# Minibinder replacements against a B30.2/SPRY domain-containing protein from Esox lucius

Target sequence: LPIPKQTDTQRARGKDKRDRHRPTHTQIKGVRLSLMLFFILLDSCQLTLDPNTAYQNLCLSEGNRKVTCSNEVQSYPDHPDRFTFHNQVLCREGLSGVCYWEVEWSGGGVGVAVSYKEISRKGNGNKCLFGHNDQSWMLFCSTSRCYFYHNTNRTDIHVPCSSRVGVYLDHRAGTLSFYSVSDTMTLLHRVQTTFTQPLYPGFYVHYGRSVKILTPI

Starting binder: MTYEEMAKRILFWAENPEIRKDNSQKFNLDILEKGGPDDENYSAFLFHFDQLYEAYGDLLLPEERQ

Computed backbone of the complex, before any changes:
Amino acid sequence: LPIPKQTDTQRARGKDKRDRHRPTHTQIKGVRLSLMLFFILLDSCQLTLDPNTAYQNLCLSEGNRKVTCSNEVQSYPDHPDRFTFHNQVLCREGLSGVCYWEVEWSGGGVGVAVSYKEISRKGNGNKCLFGHNDQSWMLFCSTSRCYFYHNTNRTDIHVPCSSRVGVYLDHRAGTLSFYSVSDTMTLLHRVQTTFTQPLYPGFYVHYGRSVKILTPI
Amino acid sequence: MTYEEMAKRILFWAENPEIRKDNSQKFNLDILEKGGPDDENYSAFLFHFDQLYEAYGDLLLPEERQ
């Protein structure tokens, strides 16, 4: 089904408060089931950054929900899953259902991506860069422009993008959508394809920038 | 823009003292040694060039100042 146009965090809070008054039995059951499904989707999309994948200049903080890139090299041990050149990190969670998550960045130069786990980690080529191979998809916002990348193809996004981005995935339907989130949700880009493996959220973070995975309540 | 023109700009930017001081725009320049349009990794090169060009594209090459 189509992606909702409302902010899920605010909707979840409002529905929880209003579901406690005394509607009819049928209304109670229907509303409770919708809230349960919404919380199940929120739980399936609770994301943490995986330090074993983080490029050496990426500092993880706030319980592995925030990543910052700087010139300071971190003390990560060598790991087969670590990106060795591109300023990238993956989340621990592989997604194969219906999921929604939001991130917030400071400034431009940030990529919000999903990737198959098998993406190459070692080296500086296309095979390791989100959106520049057939295993990954990336929305990238520079200081003045926003682009979508898949399989080396760049799509220019002419809609303004706020510092808060929502990502919607319906894995079975093959739908991946990116939204600019403010008072409303504005569609930035939608992908329709076939996904054959679980998708791991990931981020490209330019030097001096940061991205935070927002935790819905 | 041709690959040769991009390579000239990268070399010009890499030698510029103001760019070397700019911590907020620091890029990993190792990718900039890739080959041209026939290289299988050319799109990664273009991705990083676009970031440098957005930051430093207003700094004209000497031949452009005429």

The target site comprised a largely aromatic patch (Leu129, His132, Met138, Phe140, Tyr149, Tyr204), bordered by Phe85, Asn126, Arg154 and Arg209. The 66-residue binder met it mainly through helix 3. All complexes were modelled, so both structures and outcomes are predictions, not measurements.

Each variant was compared with the parent sequence, the best design up to that point. Replacements always refer to the binder.

## Lys26Arg/Asp30Phe

In helix 2, Lys26 grazed target Asn71, His206 and Tyr207, and Asp30 grazed target Phe85 and Asn124. The modelled interaction became much weaker, and the parent stayed. No reliable binding pose emerged, which such faint original contacts did not explain.

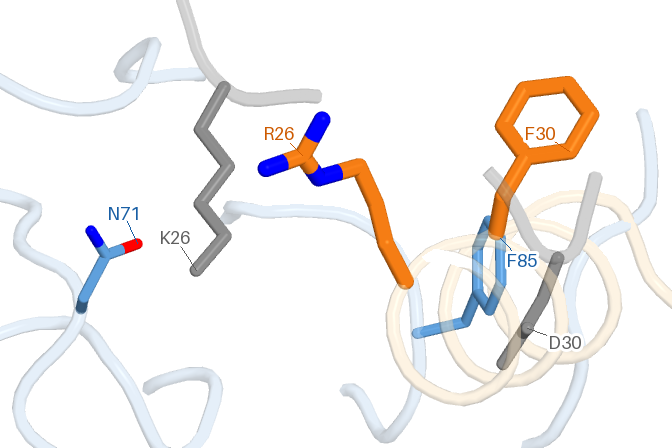
Lys26Arg/Asp30Phe overlaid on the parent pose near target Asn71 and Phe85, with old side chains gray, new ones orange and target residues blue. The close-ups each come from a single predicted structure, whose polar contacts are dashed; some don't hold up in repeat predictions, and the text doesn't count them.

## Ile31Phe/His48Val

Ile31 (helix 2) rested against target Phe85, and His48 (helix 3) against target Tyr204. The predicted effect was strongly negative, and both replacements were dropped. The model could not place the binder confidently; a bulkier residue 31 or shorter residue 48 may have spoiled the fit.

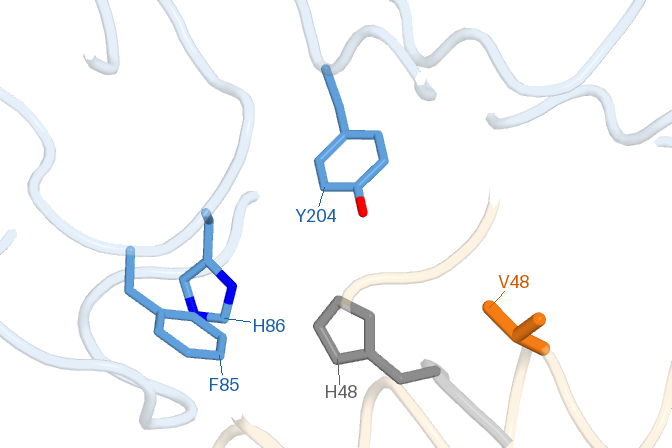
His48Val overlaid on the parent pose, with target Phe85, His86 and Tyr204.

## Ser43Asp/Glu54Thr

On helix 3, Ser43 hydrogen-bonded to target Asn126 and touched Thr152, while Glu54 hydrogen-bonded to target Ser142 and Ser144. The pair was expected to hurt and was not kept. Asp43 retained only the Thr152 contact, and Thr54 bonded to target Arg145 instead. Binder Gln51 gained contacts with target His206 and Arg209, perhaps too little to offset losing the original hydrogen bonds and binder Asp50's salt bridge to target Arg154.

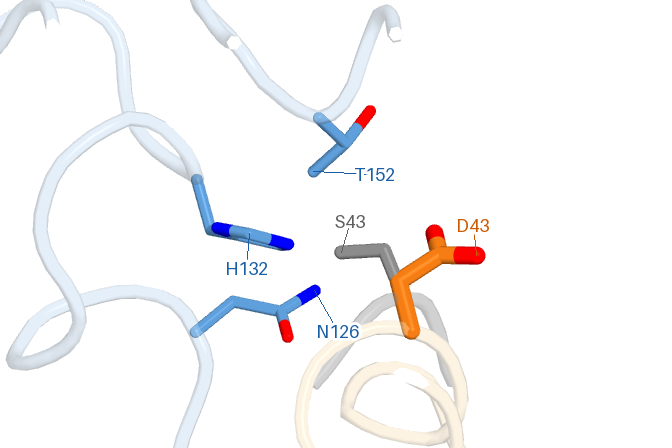
Ser43Asp beside target Asn126, His132 and Thr152.

## Phe27Gln/Phe47His

Phe27 (helix 2) had no consistent target contact, whereas Phe47 (helix 3) nestled into the aromatic patch. By the model, this variant was far less likely to bind, so the parent remained. Its placement was uncertain, possibly because polar histidine suited that greasy surface poorly, though Gln27 could have contributed.

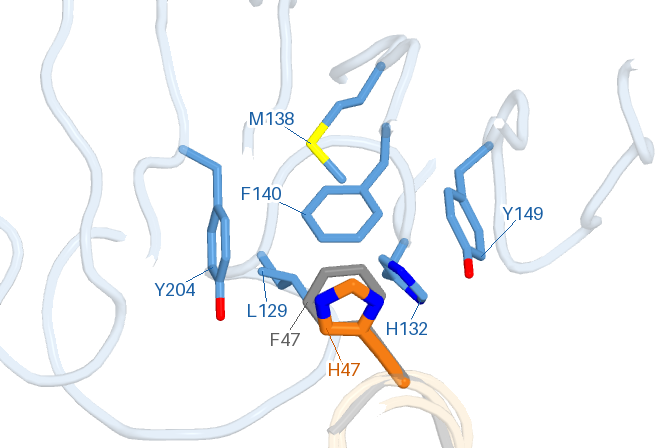
Phe47His among target Leu129, His132, Met138, Phe140, Tyr149 and Tyr204.

## Asn41Phe/Tyr42Gln/Phe47Tyr

Loop residue Asn41 touched target Gly125 and hydrogen-bonded to the Asn126 backbone. Tyr42 brushed target Asn126, and Phe47 occupied the patch. The set was expected to hurt badly and was discarded. No dependable pose formed; burying a tyrosine hydroxyl or removing Asn41's polar group may have been costly.

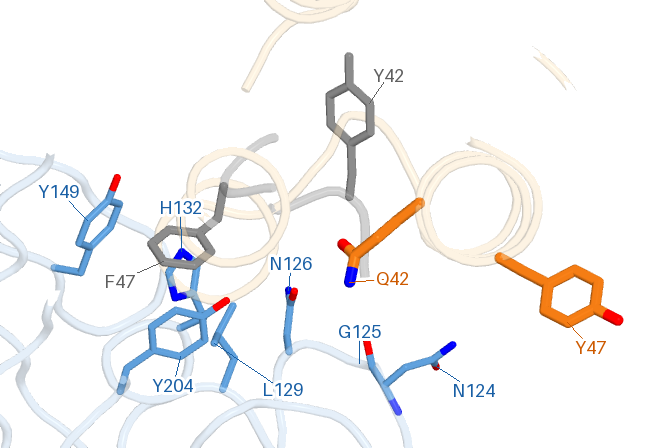
Phe47Tyr and Tyr42Gln overlaid on the parent pose, near target Asn126, Leu129 and Tyr149.

## Ala44Thr/Glu54Asn

Ala44 (helix 3) lay against target Asn126 and bonded to it through the backbone, while Glu54 engaged target Ser142 and Ser144. The predicted effect was about neutral, and the parent was retained. Thr44 added hydrogen bonds to target Asn126 and packing with Gly125 and Leu129, but the shorter Asn54 only skimmed Ser142. Gain and loss may have cancelled.

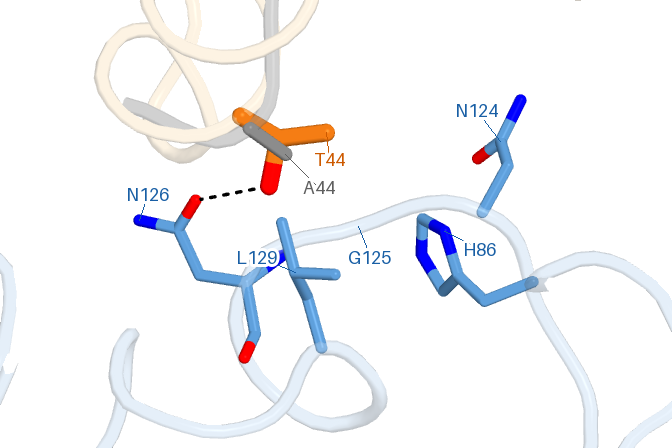
Ala44Thr with target Gly125, Asn126 and Leu129.

## Lys26Arg/Ile31Leu/Ala44Lys

Lys26 lightly touched target Asn71, His206 and Tyr207; Ile31 met target Phe85; Ala44 adjoined target Asn126. This combination made the modelled interaction far weaker and was set aside. The binder found no convincing position. Lysine may have been too long where threonine had fitted, although Arg26 had also appeared in an earlier setback.

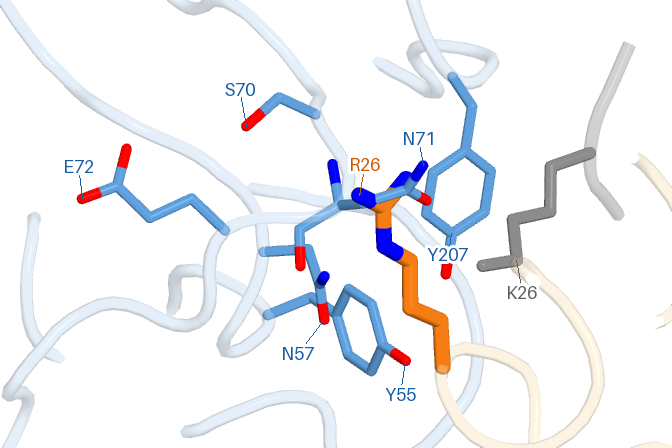
Lys26Arg overlaid on the parent pose, near target Tyr55, Asn71 and Tyr207.

## Asp30Asn/Lys34Arg/Asp50Gln

Asp30 and Lys34 (helix 2) both skimmed target Asn124, Asp30 also brushing Phe85, and Asp50 (helix 3) paired with target Arg154. Binding became much less likely by the model, leaving the parent in place. No pose was trustworthy, plausibly because neutral glutamine could not form the salt bridge.

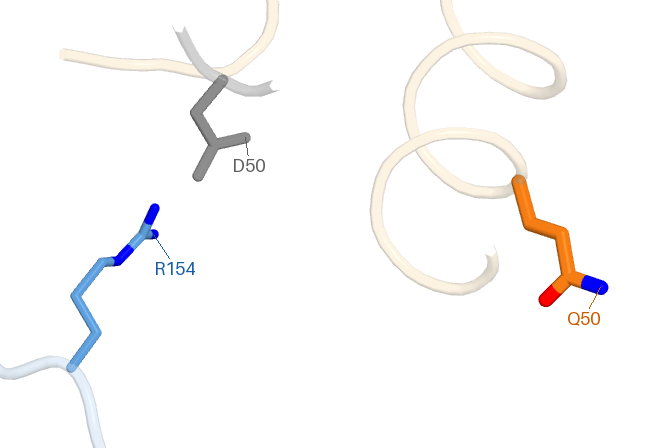
Asp50Gln overlaid on the parent pose, beside target Arg154.

## Asn28Leu/Ala55Lys

Asn28 (helix 2) leaned on target Phe85, and Ala55 (helix 3) made no lasting contact. The modelled interaction became much stronger, and this variant became the parent sequence.

Neither new side chain explained the gain: Leu28 had no stable target contact, and Lys55 lay near the similarly charged target Arg209. However, the binder shifted. Its Asn23 now hydrogen-bonded to target Asn87 and its Phe27 met target Phe85 and Asn124, while its Asn41 and Ala44 loosened around target Gly125 and Asn126. The new seating of helix 2 may have been responsible.

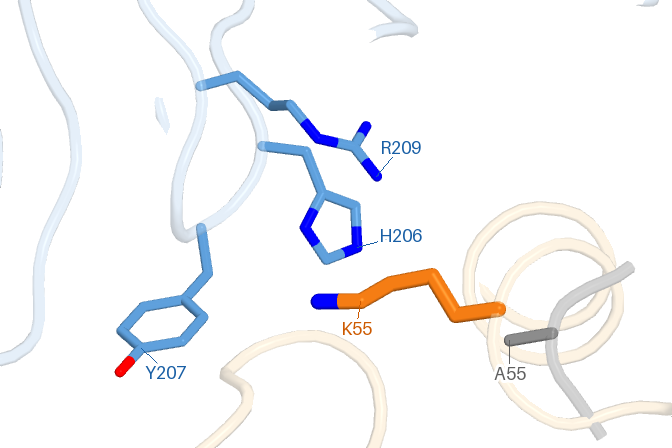
Ala55Lys near target His206, Tyr207 and Arg209.

## Asn41Thr/Tyr42Leu/Glu54Ala

In the new parent, Asn41 and Tyr42 only brushed target Asn126 or its neighbour Gly125, and Glu54 grazed target Ser142, Ser144 and Arg145. The predicted effect was sharply negative, so none was adopted. The binder took a different pose, with Ala54 against target Gly125 and Asn126, Thr41 near Arg145 and Leu42 near Arg209. The original residues may have helped set its orientation.

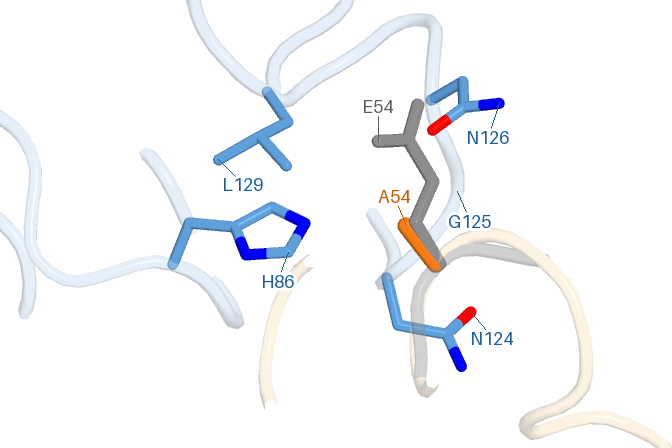
Glu54Ala, with the old binder overlaid on the new pose, near target Gly125 and Asn126.

## Asp22Leu/Asn23Tyr/Ser43Thr

Loop residue Asp22 touched target Tyr207. Asn23 (helix 2) met target Tyr55 and bonded to Asn87, while Ser43 bonded to target Asn126 and His132. These replacements were expected to hurt considerably and were not kept. The complex was poorly defined, perhaps because larger side chains disturbed those hydrogen bonds.

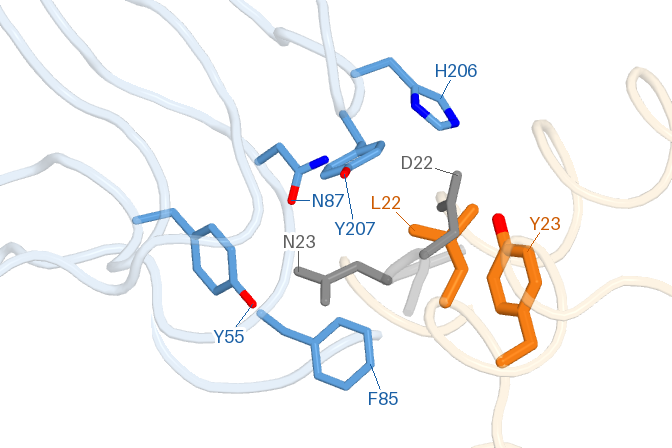
Asn23Tyr and Asp22Leu overlaid on the parent pose, with target Tyr55, Asn87 and Tyr207.

## Asp22Tyr/Asn41Glu

Asp22 sat against target Tyr207, and Asn41 lightly contacted target Gly125 and Asn126. The model made this variant much less likely to bind, and the parent stood. It lacked a credible pose. Aspartate and asparagine often shape loops, so the cause may have lain within the binder.

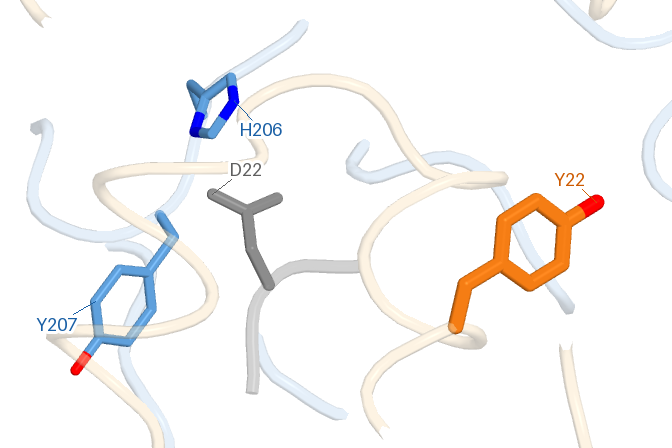
Asp22Tyr overlaid on the parent pose, near target His206 and Tyr207.

## Asp50Trp/Glu54Tyr

Asp50 formed the salt bridge to target Arg154, and Glu54 skimmed target Ser142, Ser144 and Arg145. The modelled interaction weakened, and the pair was dropped. Tyr54 hydrogen-bonded to target Thr143, but Trp50 found no regular partner and binder Asp39 lost its backbone bond to target Asn126. Removing the charge pair probably contributed.

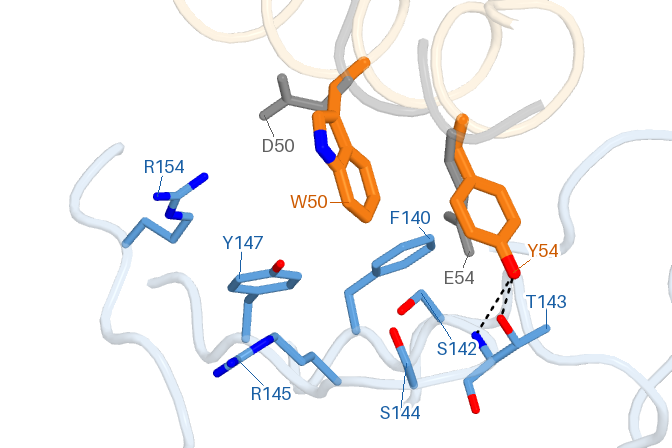
Glu54Tyr and Asp50Trp near target Thr143, Arg145 and Arg154.

## Ser24Ala/Ser43Gln/Lys55Phe

Ser24 (helix 2) grazed target Tyr204 and His206, Ser43 bonded to target Asn126 and His132, and Lys55 lay near target Arg209. The predicted effect was heavily negative, and the parent was unchanged. Ala24 and Phe55 made no sustained contacts, and Gln43 kept only its packing on target Thr152. The binder slid, losing its Asn23 bond to target Asn87 and its Asp39 bond to target Asn126. Glutamine may have been too large for serine's place.

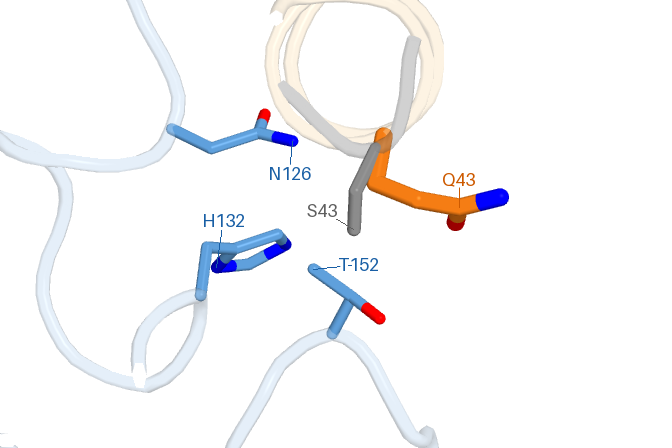
Ser43Gln with target Asn126, His132 and Thr152.

## Arg20Lys/Leu28Ala/Lys55Trp

Arg20 (loop) and Leu28 had no persistent target contacts, and Lys55 sat close to target Arg209. The set was expected to help and was carried forward. Trp55 packed against target His206 and Arg209 and hydrogen-bonded to His206, while binder Asn23 gained contact with target Phe85. Lys20 just reached target Asn71, and Ala28 stayed clear. Tryptophan plausibly relieved charge repulsion while offering a ring NH that phenylalanine lacked, though it was never tested alone.

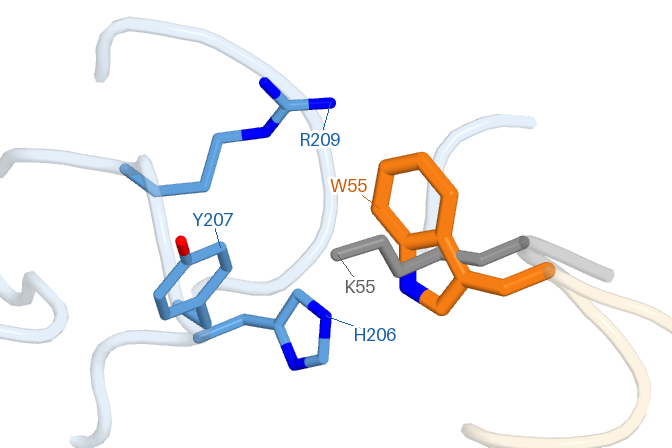
Lys55Trp beside target His206, Tyr207 and Arg209.

## The resulting design

That last variant was the best overall: MTYEEMAKRILFWAENPEIKKDNSQKFALDILEKGGPDDENYSAFLFHFDQLYEWYGDLLLPEERQ

It differed from the start by Arg20Lys/Asn28Ala/Ala55Trp, with a confidently modelled interface and much stronger predicted binding.

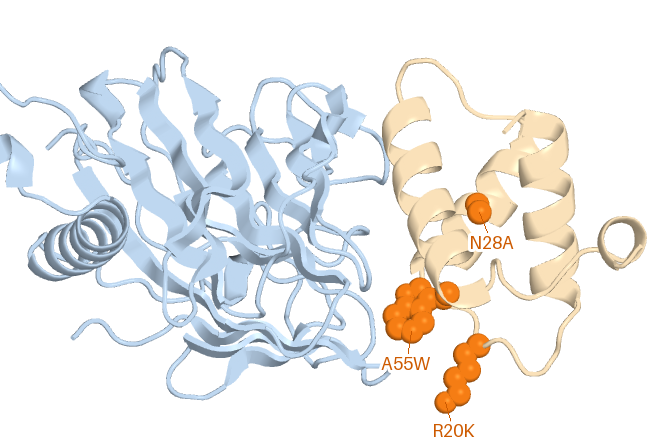
The final complex, with the target pale blue, the binder pale orange and side chains differing from the start as orange spheres.

## What the predictions favored

The predictions favored a helix 3 presenting Phe47 to the target's aromatic patch, a small polar Ser43 to His132, an acidic Asp50 to Arg154 and an aromatic hydrogen-bond donor, Trp55, to His206 and Arg209. Binder His48, Gln51 and Glu54 added contacts with target His86, Phe140 and Ser142/Thr143, respectively. The backbone of binder residues 39, 40, 43 and 44 held target Asn126, while binder Asn23 and Phe27 engaged the region around target Phe85.

The model suggested avoiding more polar rings at binder position 47, larger residues at 43, lysine at 44, and loss of the acid at 50 or 22. Because every variant combined replacements, these individual preferences remained inferences.